Substitutions in a nanobody designed against a DUF2188 domain-containing protein

The target was a DUF2188 domain-containing protein from Mycoplasmatota.

Target sequence: MEAKKELKAVWHITKDKEKDKWRVYREGAERATILFDTQKEAIPYARDLAKKNSGTFYIHGENGKIRDGKGYKEK

Starting nanobody, numbered sequentially along the chain: QLQLVESGGGLVQAGGSMRLSCAASGSISDYLHGWHRQAPGKQRELVAAIYYEYTSYDDSVKGRFTISRDNTKNTVYLQMNSLKVEDTAVYYCARYDYYNARPGYWGQGTQVTVSS

All structures and binding effects described here came from computation rather than measurement.

1. The first variant carried S56M/A101V. In the starting nanobody, Ser56 of the CDR2 loop hydrogen-bonded to the backbone of target Leu35, and Ala101 of CDR3 rested on target Val24. Predicted binding was greatly reduced, so the start remained the working design. The variant could not be placed reliably on the target. Losing the serine hydroxyl may have mattered, but the substitutions were not tested separately.

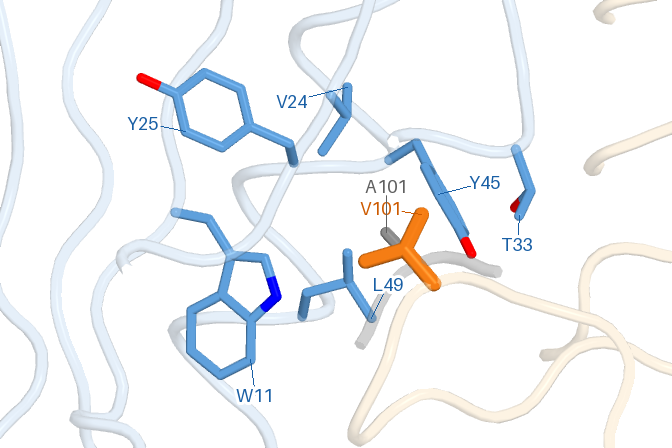
A101V near target Val24, Tyr25 and Tyr45, with the old side chain gray, the new one orange and target residues blue. Throughout, dashed lines are the polar contacts of just the one model drawn; some don't hold up in repeat predictions, and the text doesn't count them.

2. A101L/R102D changed neighbouring CDR3 residues that lay against target Val24 and Ala32, respectively. This variant was predicted to bind far worse and was dropped. No dependable model of the complex emerged, leaving it unclear whether the added bulk or the charge reversal was responsible.

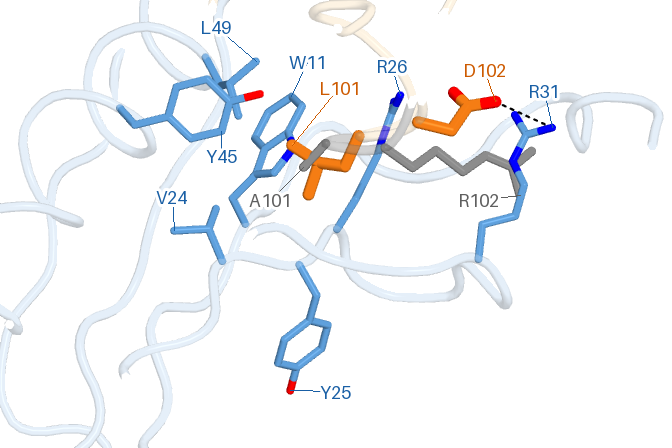
A101L/R102D with target Val24, Arg26, Arg31 and Tyr45.

3. Y98D/Y99L/G104A also altered CDR3. Tyr98 had touched target Leu49 and Lys52, with a backbone hydrogen bond to Asn53. The Tyr99 backbone had bonded to target Trp11 and Arg26, while Gly104 had no lasting contact. Predicted binding improved, and all three substitutions entered the working design. Asp98 formed a salt bridge with target Lys52, Leu99 packed against target Trp11, Arg26 and Asn53, and Ala104 found no steady partner. Pairing a carboxylate with the lysine plausibly helped, though its share of the gain was not isolated.

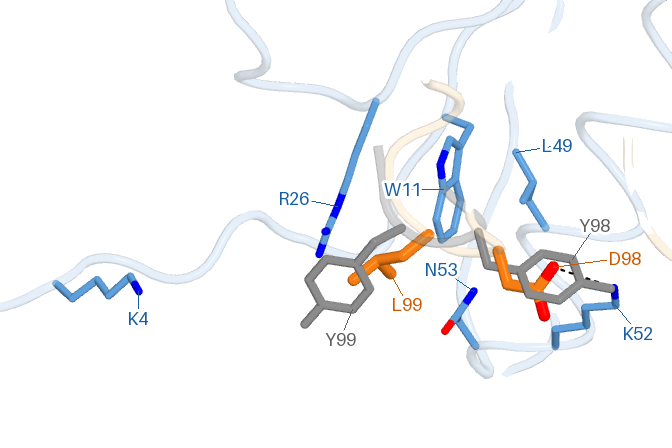
Y98D/Y99L with target Trp11, Arg26, Lys52 and Asn53.

4. Y54A/R102T replaced a CDR2 tyrosine lying against target Glu41 and Pro44, and a CDR3 arginine that by then touched target Thr33 and bonded to it through the backbone. The variant was predicted to bind better and became the working design. Ala54 sat against target Phe36 and Glu41, and Thr102 against target Ala32. Shorter side chains may have let the loops settle more comfortably, but some contacts elsewhere disappeared, so contacts alone did not explain the gain.

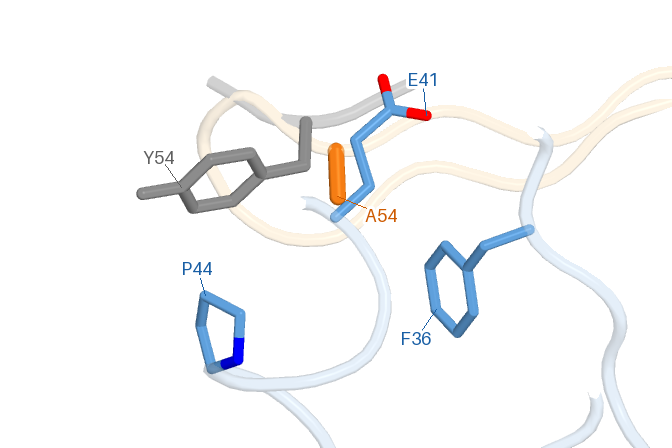
Y54A with target Phe36, Glu41 and Pro44.

5. A49W enlarged a CDR2 residue that had only grazed target Ile34. Predicted binding fell sharply, and alanine stayed. Trp49 reached target Ile34 and Phe36 and hydrogen-bonded to the Leu35 backbone. Meanwhile, binder Ser56 lost its own bond to that backbone, and binder Ala54 lost its packing. The large indole apparently gained its contacts by displacing more useful ones.

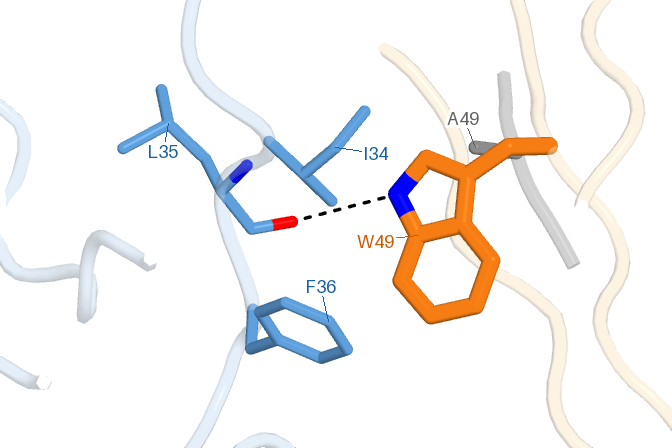
A49W with target Ile34, Leu35 and Phe36.

6. D97F/L99G came next, in CDR3. Asp97 had brushed target Tyr45 and Leu49, while Leu99 lay against target Trp11, Arg26 and Asn53. The pair was predicted to bind much worse and was discarded. Phe97 made no persistent contact, the Gly99 backbone bonded to target Thr33 instead of Trp11, and binder Asp98 and Asn100 lost hydrogen bonds. This suggested a rearranged loop, perhaps encouraged by glycine's flexibility.

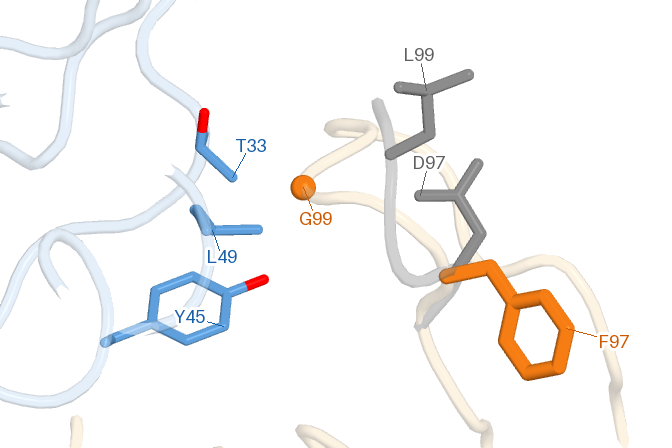
D97F/L99G with target Thr33, Tyr45 and Leu49, the old binder superimposed on the new pose.

7. D30N/Y51W/S56K spanned CDR1 and CDR2. The Asp30 backbone had bonded to target Lys52, and Tyr51 had packed against target Tyr45 and Asp48 while hydrogen-bonding to the latter. Ser56 had engaged target Leu35 and Phe36. With predicted binding greatly reduced, none was kept. The modelled placement was too uncertain to read contacts from, although removing the hydroxyls at positions 51 and 56 was a plausible cost.

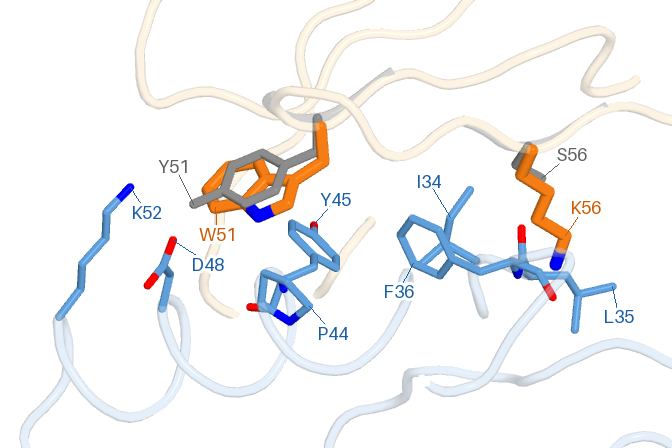
Y51W/S56K with target Leu35, Phe36, Tyr45 and Asp48, the variant superimposed on the earlier design's pose.

8. D98R/L99Y exchanged the aspartate paired with target Lys52 and the leucine against target Trp11, Arg26 and Asn53. Predicted binding was reduced, and the working design stood. Arg98 still touched target Lys52 but brought a positive charge beside it, while Tyr99 packed only against target Asn53. Turning attraction into repulsion probably hurt, and the thinner packing may have added to it.

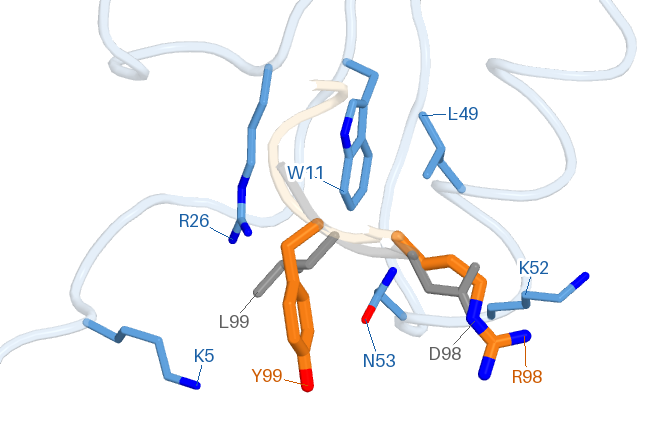
D98R/L99Y with target Trp11, Arg26, Lys52 and Asn53.

9. D98S/L99Y changed the same residues, the partners of target Lys52 and of the patch around target Trp11. This variant was also predicted to bind worse and was set aside. Ser98 hydrogen-bonded to target Lys52, and Tyr99 contacted target Arg26 and Asn53. A neutral hydrogen bond may have been a poor replacement for the salt bridge, although L99Y could have contributed both here and in variant 8.

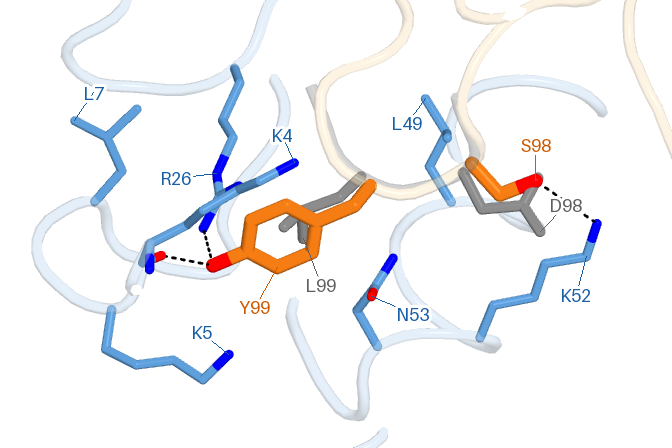
D98S/L99Y with target Arg26, Lys52 and Asn53.

10. Y51W/D98V/L99V altered the tyrosine on target Tyr45 and Asp48, the aspartate at target Lys52 and the leucine beside target Trp11. A large drop in predicted binding ruled it out. No trustworthy bound arrangement was found. Valine could not supply a salt bridge, nor tryptophan a hydroxyl, but the cause remained unresolved.

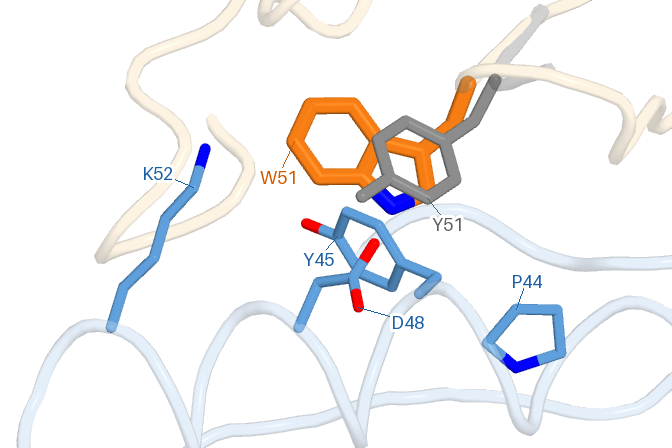
Y51W with target Pro44, Tyr45, Asp48 and Lys52.

11. Y51R/S56N replaced the CDR2 side chains that hydrogen-bonded to target Asp48 and the Leu35 backbone. The variant was predicted to bind far worse and was not retained. Its position on the target was uncertain. Both new residues could donate hydrogen bonds in principle, so the shape and reach of the originals may have mattered as much as their polarity.

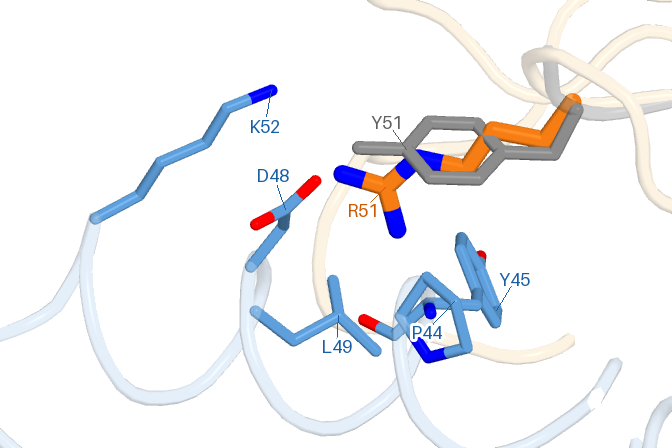
Y51R with target Tyr45, Asp48 and Lys52, the variant superimposed on the earlier design's pose.

12. A54Y/D98L changed the alanine against target Phe36 and Glu41 and the aspartate paired with target Lys52. Predicted binding was much reduced, so both residues stayed as they were. The complex could not be modelled with confidence. Extra bulk at position 54, the missing charge at 98, or both might have been responsible.

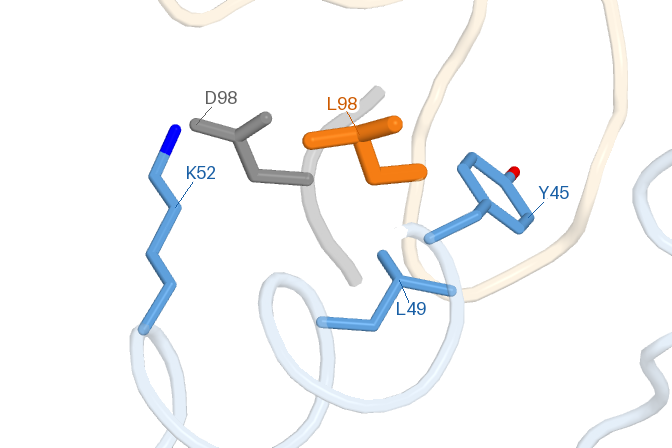
D98L with target Tyr45, Leu49 and Lys52.

13. A101P substituted a CDR3 alanine that now rested on target Tyr45. Predicted binding improved, and proline joined the working design. Pro101 touched target Arg31, while binder Ser56, Tyr96 and Asp98 gained packing against target Ile34, Thr33 and Leu49, respectively. Backbone bonds to target Asn53 and Trp11 were lost, but the salt bridge to Lys52 survived. Proline restricts the backbone and may have favored a loop shape that fitted better overall.

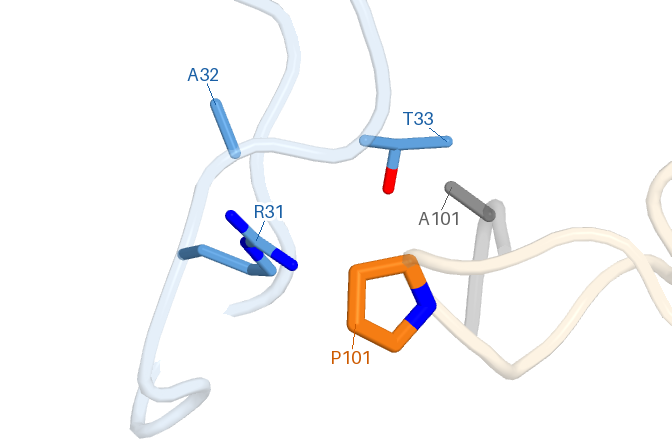
A101P with target Arg31, Ala32 and Thr33, the old binder superimposed on the new pose.

14. A54Y/D98Y put back two starting tyrosines. Ala54 had touched target Phe36 and Glu41, and Asp98 had engaged target Leu49, Lys52 and Asn53. The result was predicted to bind much worse and was dropped. Tyr54 lay on target Glu41 and Pro44, and Tyr98 on target Leu49 and Lys52. That lysine lost both its salt bridge and its bond to binder Asp30, for which aromatic packing seemingly could not compensate, although position 54 may also have mattered.

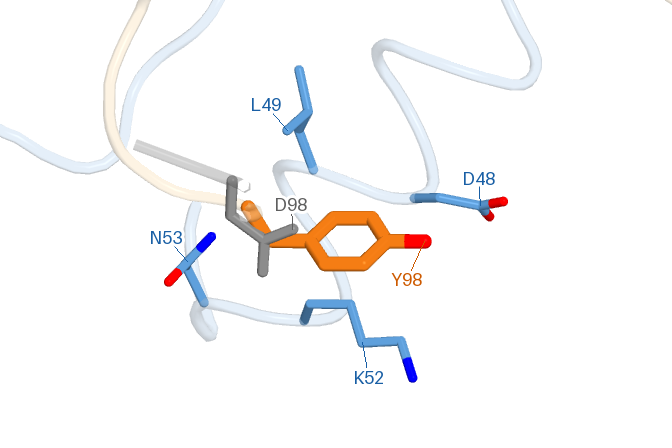
D98Y with target Asp48, Leu49, Lys52 and Asn53.

15. L99Y/P101I replaced the leucine on target Trp11 and Arg26 and the proline on target Arg31. This variant was predicted to bind better and took over as the working design. Ile101 nestled between the target's strands and helix, touching Val24, Tyr25, Thr33, Ile34, Tyr45 and Leu49. Tyr99 packed against target Arg26 and Asn53, and the backbone bonds to Trp11 and Asn53 returned. Filling this largely hydrophobic pocket was the likeliest benefit, though isoleucine was never tested alone.

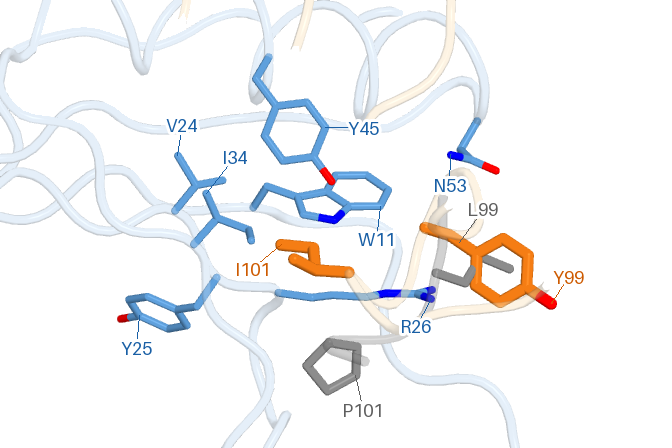
L99Y/P101I with target Trp11, Val24, Arg26, Ile34 and Tyr45.

16. D98Y/I101L changed the partner of target Lys52 and the isoleucine between target Val24 and Tyr45. Predicted binding dropped steeply, and neither was adopted. Leu101 stayed in the pocket but traded target Thr33 and Ile34 for Ala32. Tyr98 made no salt bridge, and binder Asp30 again lost its bond to target Lys52. The resemblance to variant 14 pointed toward D98Y, without clearing leucine.

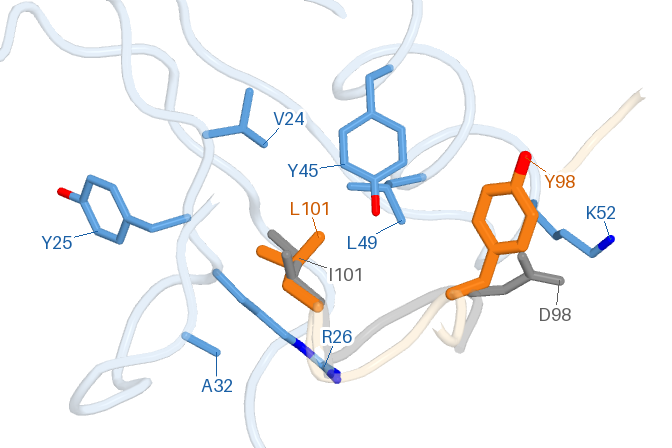
D98Y/I101L with target Val24, Ala32, Tyr45, Leu49 and Lys52.

17. T55V swapped a hydroxyl for a methyl group on a CDR2 residue that scarcely reached target Phe36 and Glu41. Predicted binding was essentially unchanged, and threonine was kept. Val55 bonded to target Glu41 through its backbone, suggesting that the choice between these similarly shaped side chains mattered little.

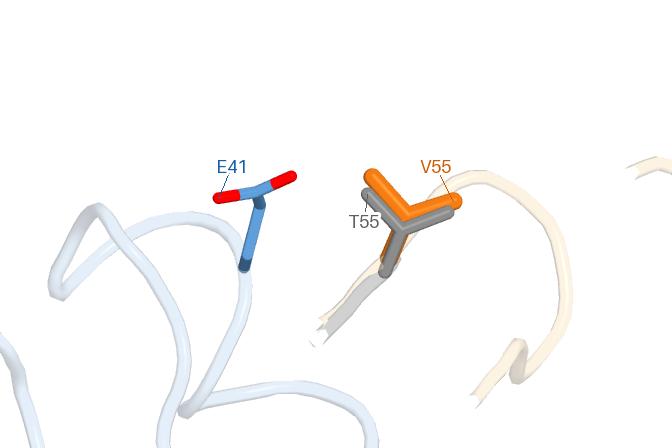
T55V with target Glu41.

18. Y96N replaced the CDR3 ring that rested on target Ile34. The variant was predicted to bind far worse, so tyrosine remained. Asn96 only skimmed target Ile34 and Tyr45, and the nanobody shifted on the target. The ring probably helped to seat the binder, a larger role than its modest contact implied.

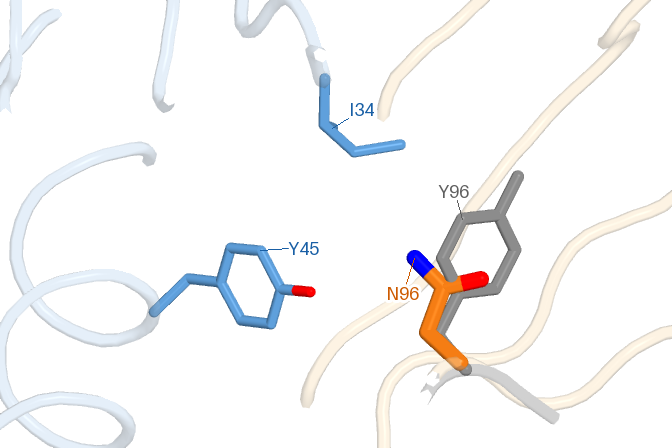
Y96N with target Ile34 and Tyr45.

The best design was variant 15, which differed from the start by Y54A/Y98D/A101I/R102T/G104A, position 99 having returned to tyrosine. It was predicted to bind far better than the starting nanobody, with a confidently modelled interface.

Final sequence: QLQLVESGGGLVQAGGSMRLSCAASGSISDYLHGWHRQAPGKQRELVAAIYYEATSYDDSVKGRFTISRDNTKNTVYLQMNSLKVEDTAVYYCARYDDYNITPAYWGQGTQVTVSS

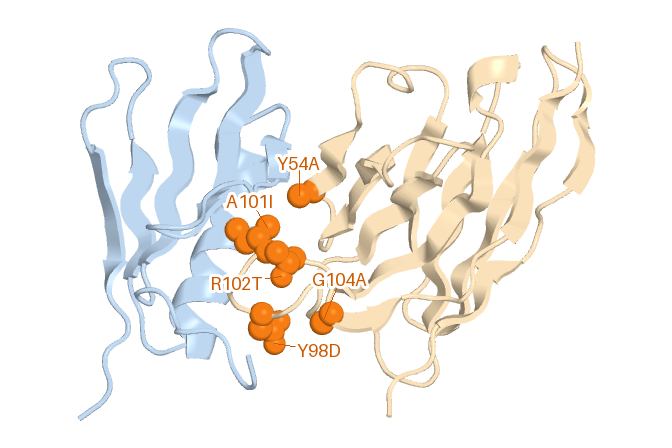
The whole final complex, with the target pale blue, the binder pale orange and side chains that differ from the start as orange spheres.

In CDR3, the predictions favored an aspartate at position 98 facing target Lys52, an aromatic ring at 96 against target Ile34, and a hydrophobic isoleucine at 101 in the pocket lined by target Val24, Ile34, Tyr45 and Leu49. Position 99 accommodated leucine or tyrosine, depending on its neighbours. In CDR2, they favored Tyr51 against target Tyr45 and Asp48, a small residue at 54, and Ser56 bonded to the target's Leu35 backbone. Framework Asp59 and Lys62 formed salt bridges with target Lys21 and Asp37 but were never varied.

The predictions argued most directly against tryptophan at 49 and asparagine at 96, each tested alone. Every variant that replaced Tyr51, Ser56 or Asp98 was also predicted to bind worse. Those replacements always came with other substitutions, but the pattern favored keeping all three and avoiding a positive charge beside target Lys52.